# Designing a minibinder against a hemerythrin-like protein

The target is the hemerythrin-like domain-containing protein from Rubricoccus marinus.

Target sequence: MRGGMGEDMDTIHALLADHQAIERRVVDRSDGVETWTESDDPEVAARIREHVRQMDARLEDGRPIRRWDPLFAEIFEHADAITMEIEDTERGVRVVETSNDPYVVRLIQQHAHRAVSEFVDRGMDRAHEPTPLPEGY

Starting binder sequence: MEELSEDVRRALAREYRRRRRANGGRPLSDDDYGALYKVARERSGDPELDFYFVLAYIAAHLERAYDNQ

Modelled complex:
Amino acid sequence: MRGGMGEDMDTIHALLADHQAIERRVVDRSDGVETWTESDDPEVAARIREHVRQMDARLEDGRPIRRWDPLFAEIFEHADAITMEIEDTERGVRVVETSNDPYVVRLIQQHAHRAVSEFVDRGMDRAHEPTPLPEGY
Amino acid sequence: MEELSEDVRRALAREYRRRRRANGGRPLSDDDYGALYKVARERSGDPELDFYFVLAYIAAHLERAYDNQ
Repeated sequence: MRGGMGEDMDTIHALLADHQAIERRVVDRSDGVETWTESDDPEVAARIREHVRQMDARLEDGRPIRRWDPLFAEIFEHADAITMEIEDTERGVRVVETSNDPYVVRLIQQHAHRAVSEFVDRGMDRAHEPTPLPEGY
Repeated sequence: MEELSEDVRRALAREYRRRRRANGGRPLSDDDYGALYKVARERSGDPELDFYFVLAYIAAHLERAYDNQ
């Protein structure tokens, strides 16, 4: 079982611990979001690439993480409406996440701004806190 | 709803307290949280045990309790 034997969670822990080495840029799209998550540390960059692919696999397989967080629970309920395109960059990964459902677009954008960017900014201290659903959702 | 069995909760609480005492009662490091997660994962026998869930559990039930005694 690829990525399901604690490996995904070990990668999450390592990235949260190294959050200060991670650089992130988020650009909203009308149909989703485009993000760059990168590091000058090649080991961190490799872990970022692994993590993104682990999460894509979980979304495809319906294997949720962070189920107690209202945003993550809602995202996994709508996994089949989300398309994730992953491209390696020299320093990490570029991801485009899209949906044809405007409610799901709101979830994608909330996740990028209020979860992942906050995990990168604050690390472990943020990770135990829930993420609210989008305003008006 | 995610939950830890009583056996796992006891093991985690014991290890949490041990590490806090070894650290002079000071907040635990990121490495300590990784070690605590691995204790919980191994004791539960669940290779899919969610790291985020264990962090939230520790914060809500172990860290708060330790800091308030």

All structures and binding outcomes here come from computational prediction, not from measurement.

## Design 1

Changing the binder's D to S at position 30 and F to L at position 53 is predicted to improve binding. S30, in helix 2, keeps the backbone hydrogen bond to target H13 and contact with A17, but loses M124. L53, in helix 3, still rests against target W68, while binder Y52 gains a backbone hydrogen bond to W68. Neither change can be credited alone, and both carry forward as the baseline.

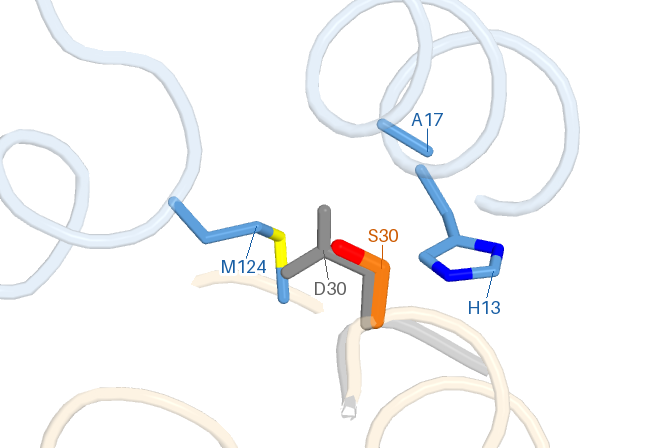
D to S at position 30 near H13, A17 and M124, with the old side chain gray, the new one orange and target residues blue. Only one of the repeated predictions is pictured each time, with dashes for its possible hydrogen bonds; a bond that most other predictions lack is treated as absent in the text.

## Design 2

Y to T at position 37, with E to A at position 48, is predicted to impair binding severely. In the baseline, Y37 lies against target M9, and the loop residue E48 forms a salt bridge with target R58. The variant cannot be placed reliably, perhaps because it gives up both an aromatic surface and a charge pair. The baseline stands.

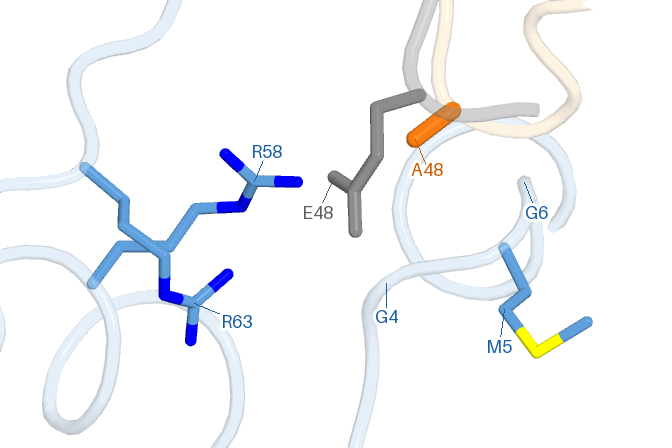
E to A at position 48, overlaid on the baseline pose near target R58 and R63.

## Design 3

G to Q at position 34 and F to I at position 51 together impair predicted binding. Q34 makes fuller contact with target H13 than glycine does. In helix 3, I51 keeps target M9 and H13 and adds I12, but loses L16 and M124. The shorter side chain may not span this largely hydrophobic patch. Neither change is kept.

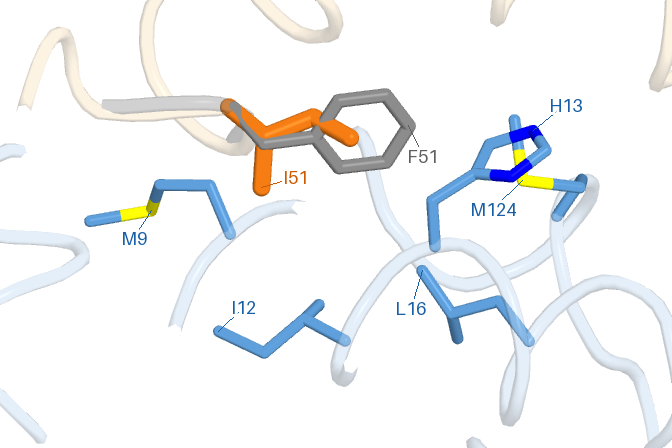
F to I at position 51, among target M9, I12, H13, L16 and M124.

## Design 4

With E to D at position 48 and Y to S at position 52, predicted binding is greatly impaired. D48 preserves the salt bridge to target R58. S52 touches target R66 and W68 and hydrogen bonds to W68, but gives up tyrosine's contacts with I12, I65 and A127. The pairing leaves each change's share uncertain, and the baseline remains.

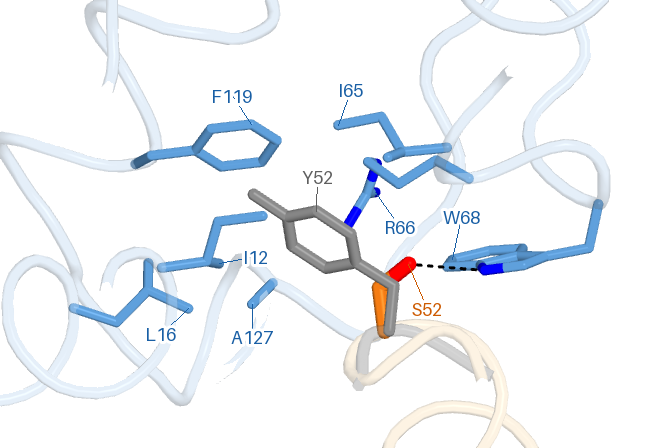
Y to S at position 52, with target I12, I65, R66, W68 and A127.

## Design 5

Changing K to R at position 38 and A to T at position 56 is predicted to impair binding. K38 only grazes target D10, and R38 finds no lasting partner. T56 stays against target W68 and adds a hydrogen bond to the H128 backbone. However, binder Y52 loses target I65 and its backbone bond to W68, so the larger residue may disturb its neighbors. Both changes are dropped.

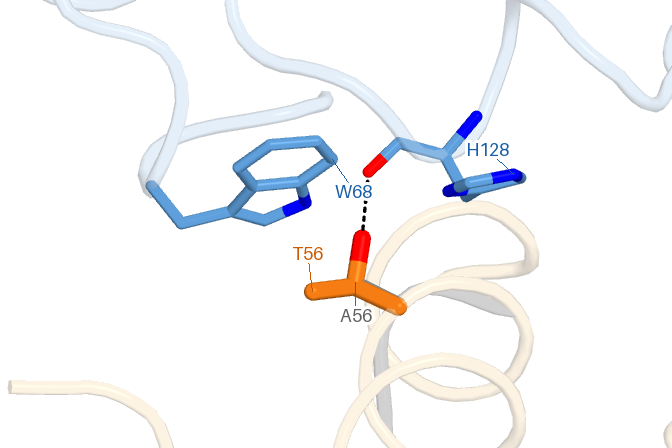
A to T at position 56, beside target W68 and H128.

## Design 6

R to T at position 41, combined with Y to D at position 52, is predicted to impair binding sharply. No dependable complex emerges. Baseline R41 forms a salt bridge with target D10 and a hydrogen bond to the G6 backbone, which short, neutral threonine is unlikely to replace. D52 would also bring a charge near hydrophobic target I12 and I65. Either could be responsible, and the baseline holds.

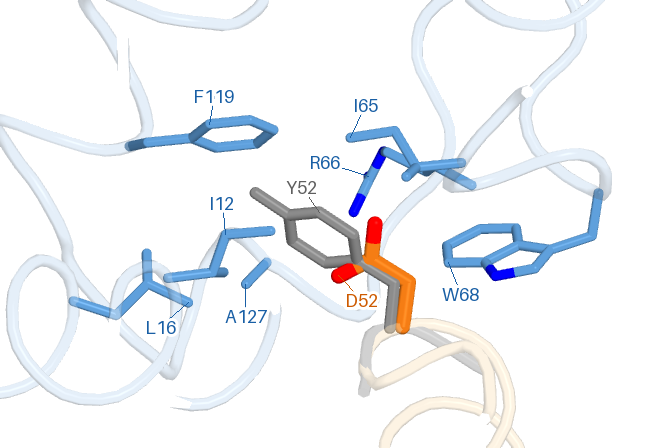
Y to D at position 52, overlaid on the baseline pose near target I12, I65, R66 and W68.

## Design 7

On its own, L to W at position 53 impairs predicted binding. Both residues contact target W68, so the larger ring gains no new partner. Binder Y52 loses its backbone bond to W68, and binder D50 and L55 lose target M9 and A127. The extra bulk may shift how helix 3 sits, and L53 stays.

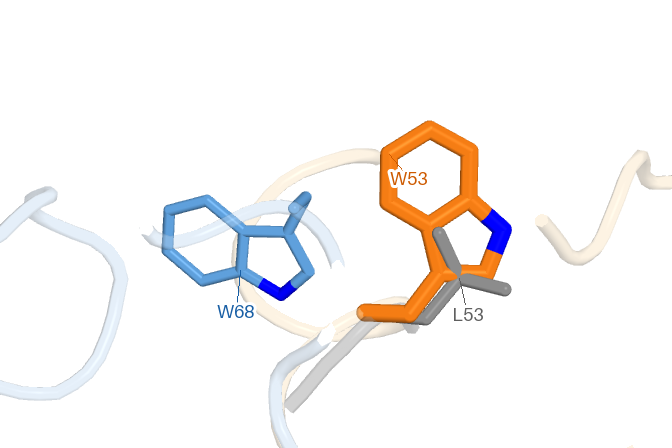
L to W at position 53, next to target W68.

## Design 8

A large impairment of binding is predicted for L to W at position 49 with A to L at position 56. Baseline L49, in the loop, only brushes target M9, while A56 sits against target W68. Both replacements are bulkier, so crowding is plausible, but the modelled placement is too uncertain to show it. The baseline is retained.

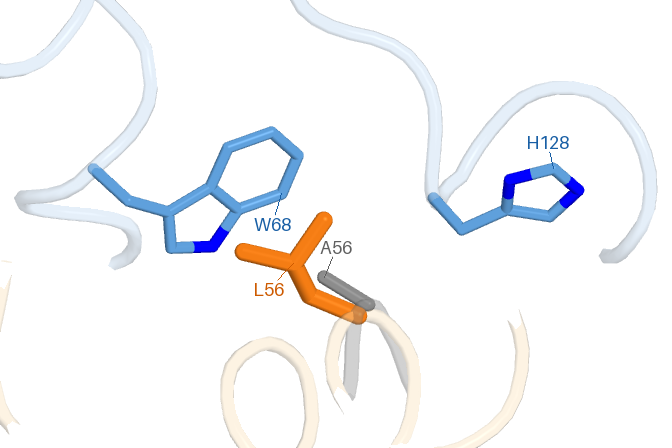
A to L at position 56, with target W68 and H128.

## Design 9

The single change of E to L at position 48 is predicted to impair binding severely. The salt bridge to target R58 disappears, leaving only glancing contacts with target G4 and M9. Leucine is similar to glutamate in size but uncharged, which suggests that the negative charge matters here. E48 remains.

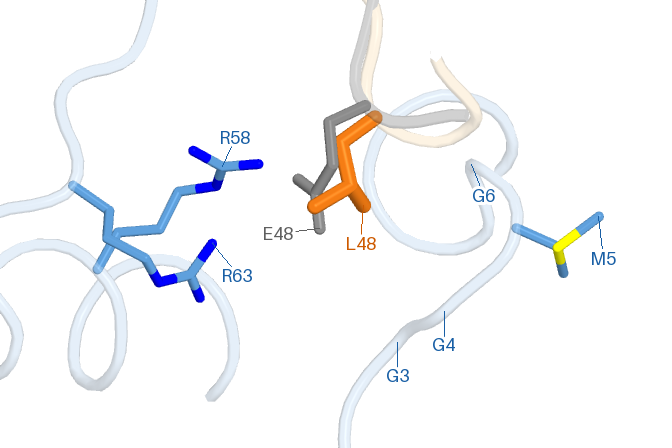
E to L at position 48, near target G4, R58 and R63.

## Design 10

Y to S at position 52, this time alone, is predicted to impair binding. As in design 4, serine hydrogen bonds to target W68 but loses I12, I65 and A127. The penalty is smaller here, suggesting that D48 adds to the damage when paired with S52, despite its intact salt bridge. The baseline is unchanged.

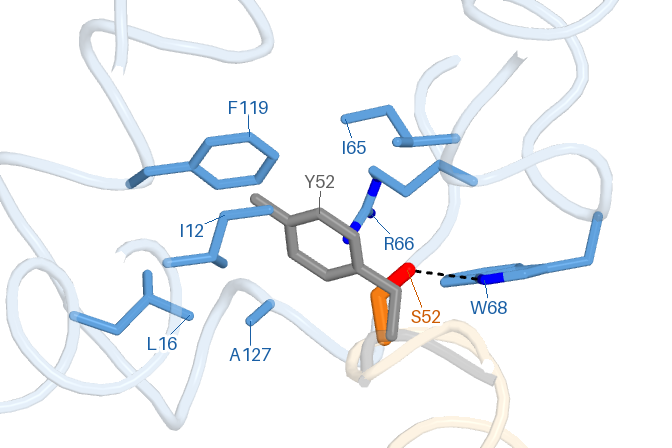
Y to S at position 52, shown with target I12, I65, R66, W68 and A127.

## Design 11

Changing E to W at position 2 and G to S at position 34 greatly impairs predicted binding. E2 lightly touches target R67, whereas W2 has no consistent contact. S34 gains a hydrogen bond to target H13, but binder S30 and Y33 lose target A17 and M124. A side chain at position 34 may displace helix 2, though its effect is not isolated. Neither change carries forward.

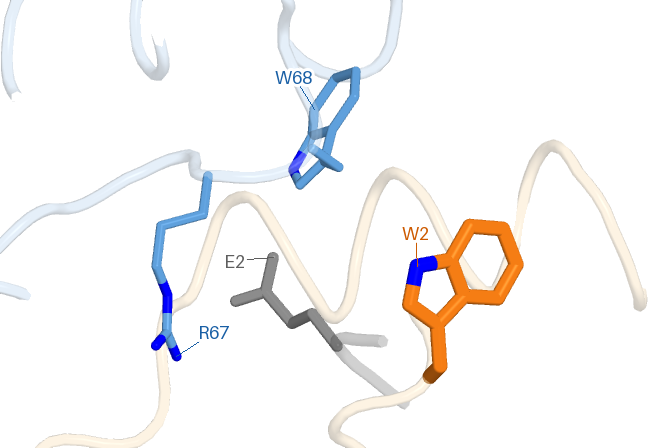
E to W at position 2, near target R67 and W68.

## Design 12

R to E at position 41 and D to T at position 50 are together predicted to impair binding heavily. The complex is not modelled with any certainty. E41 would face target D10 with a like charge, and T50 replaces a loop residue that contacts target M9 and hydrogen bonds to the R66 backbone. Repulsion is a plausible cause, and the baseline stands.

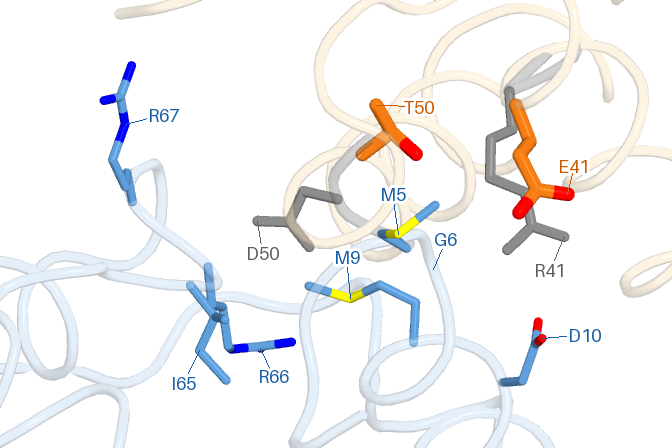
R to E at position 41 and D to T at position 50, overlaid on the baseline pose near target G6, M9, D10 and R66.

## Design 13

For K to I at position 38 with E to R at position 48, the prediction is a severe impairment of binding. Again, no trustworthy placement results. K38 has little contact to lose, whereas R48 would set a positive charge against target R58. This fits the loss seen with leucine at position 48. Both changes are discarded.

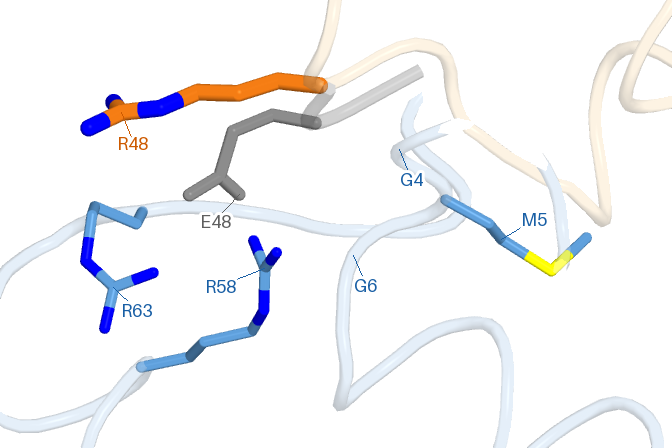
E to R at position 48, overlaid on the baseline pose near target R58 and R63.

## Design 14

S to E at position 30, with F to Y at position 51, leaves predicted binding essentially unchanged. E30 keeps the backbone bond to target H13 and reaches M124. Y51 loses target M124 but holds M9 and L16, adds I12 and hydrogen bonds to H13. The gains and losses may balance, and the baseline is kept.

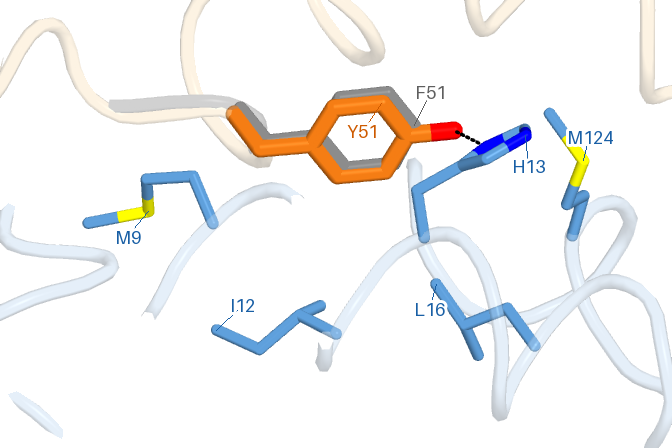
F to Y at position 51, among target M9, I12, H13, L16 and M124.

## Design 15

Y to T at position 52 is predicted to improve binding. Like serine, threonine loses target I12, I65 and A127 while keeping contact with W68, but it hydrogen bonds to R66 as well as W68. Its branching methyl group may hold the hydroxyl in a useful orientation, making up for the lost ring where serine cannot. This design becomes the baseline.

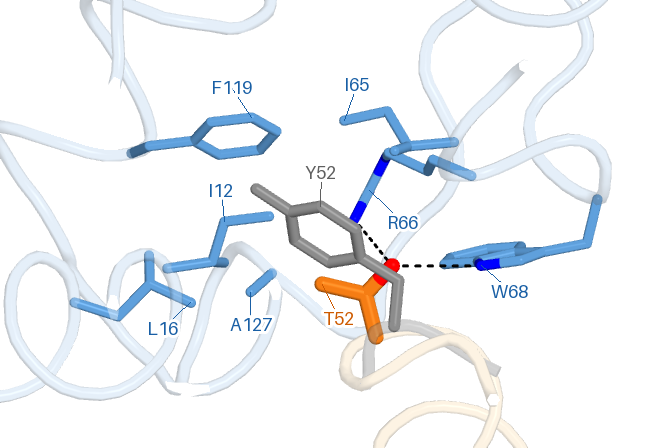
Y to T at position 52, with target I12, I65, R66, W68 and A127.

## Design 16

E to D at position 48 and A to V at position 59 together improve predicted binding. D48 keeps the salt bridge to target R58 and adds contact with M5. V59 offers a larger hydrophobic surface to target H128, and binder L55 regains target A127. Neither change is isolated, and the contrast with design 4 suggests that the value of D48 depends on its neighbors. Both are kept.

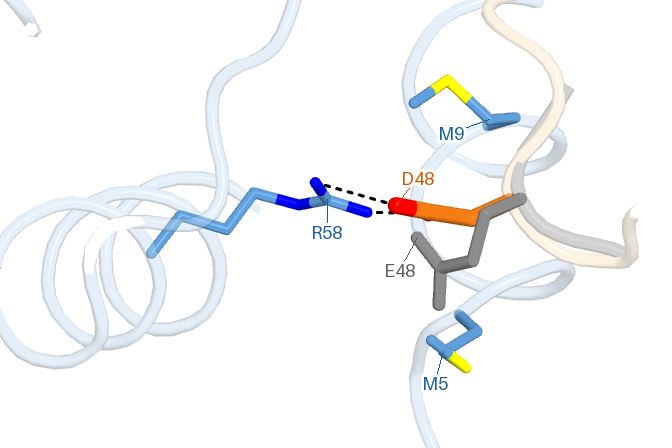
E to D at position 48, near target M5, M9 and R58.

## What the target wants from a binder

Design 16 is the best overall, carrying S30, D48, T52, L53 and V59. Its modelled interface is confident, and it is predicted to bind far better than the starting design.

Final binder sequence: MEELSEDVRRALAREYRRRRRANGGRPLSSDDYGALYKVARERSGDPDLDFTLVLAYIVAHLERAYDNQ

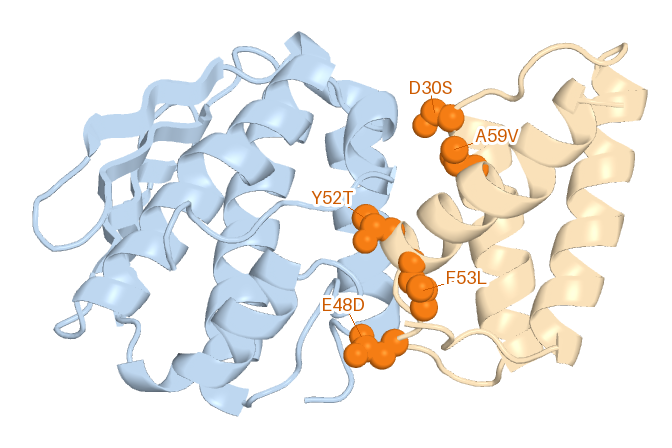
The final complex, with the target pale blue, the binder pale orange and side chains that differ from the start as orange spheres.

The predictions favor an acidic residue at binder position 48, opposite target R58. They also appear to favor R41 opposite target D10, although it is only replaced alongside other changes. Between the binder's loop and the target, P47 and D50 hydrogen bond to the backbone of G6 and R66.

The hydrophobic center appears to suit an aromatic ring at binder position 51, against target M9, H13 and L16, supported by binder Y33, Y37 and L55. At position 52, threonine bonding to target R66 and W68 is favored over tyrosine, and tyrosine over serine. Leucine at 53 and alanine at 56 fit against target W68, and valine at 59 meets H128.

The predictions argue against removing or reversing the charges at positions 41 and 48, and against tryptophan at 53. Paired changes also suggest caution with larger residues at 34 and 56, where a new contact can come with losses nearby.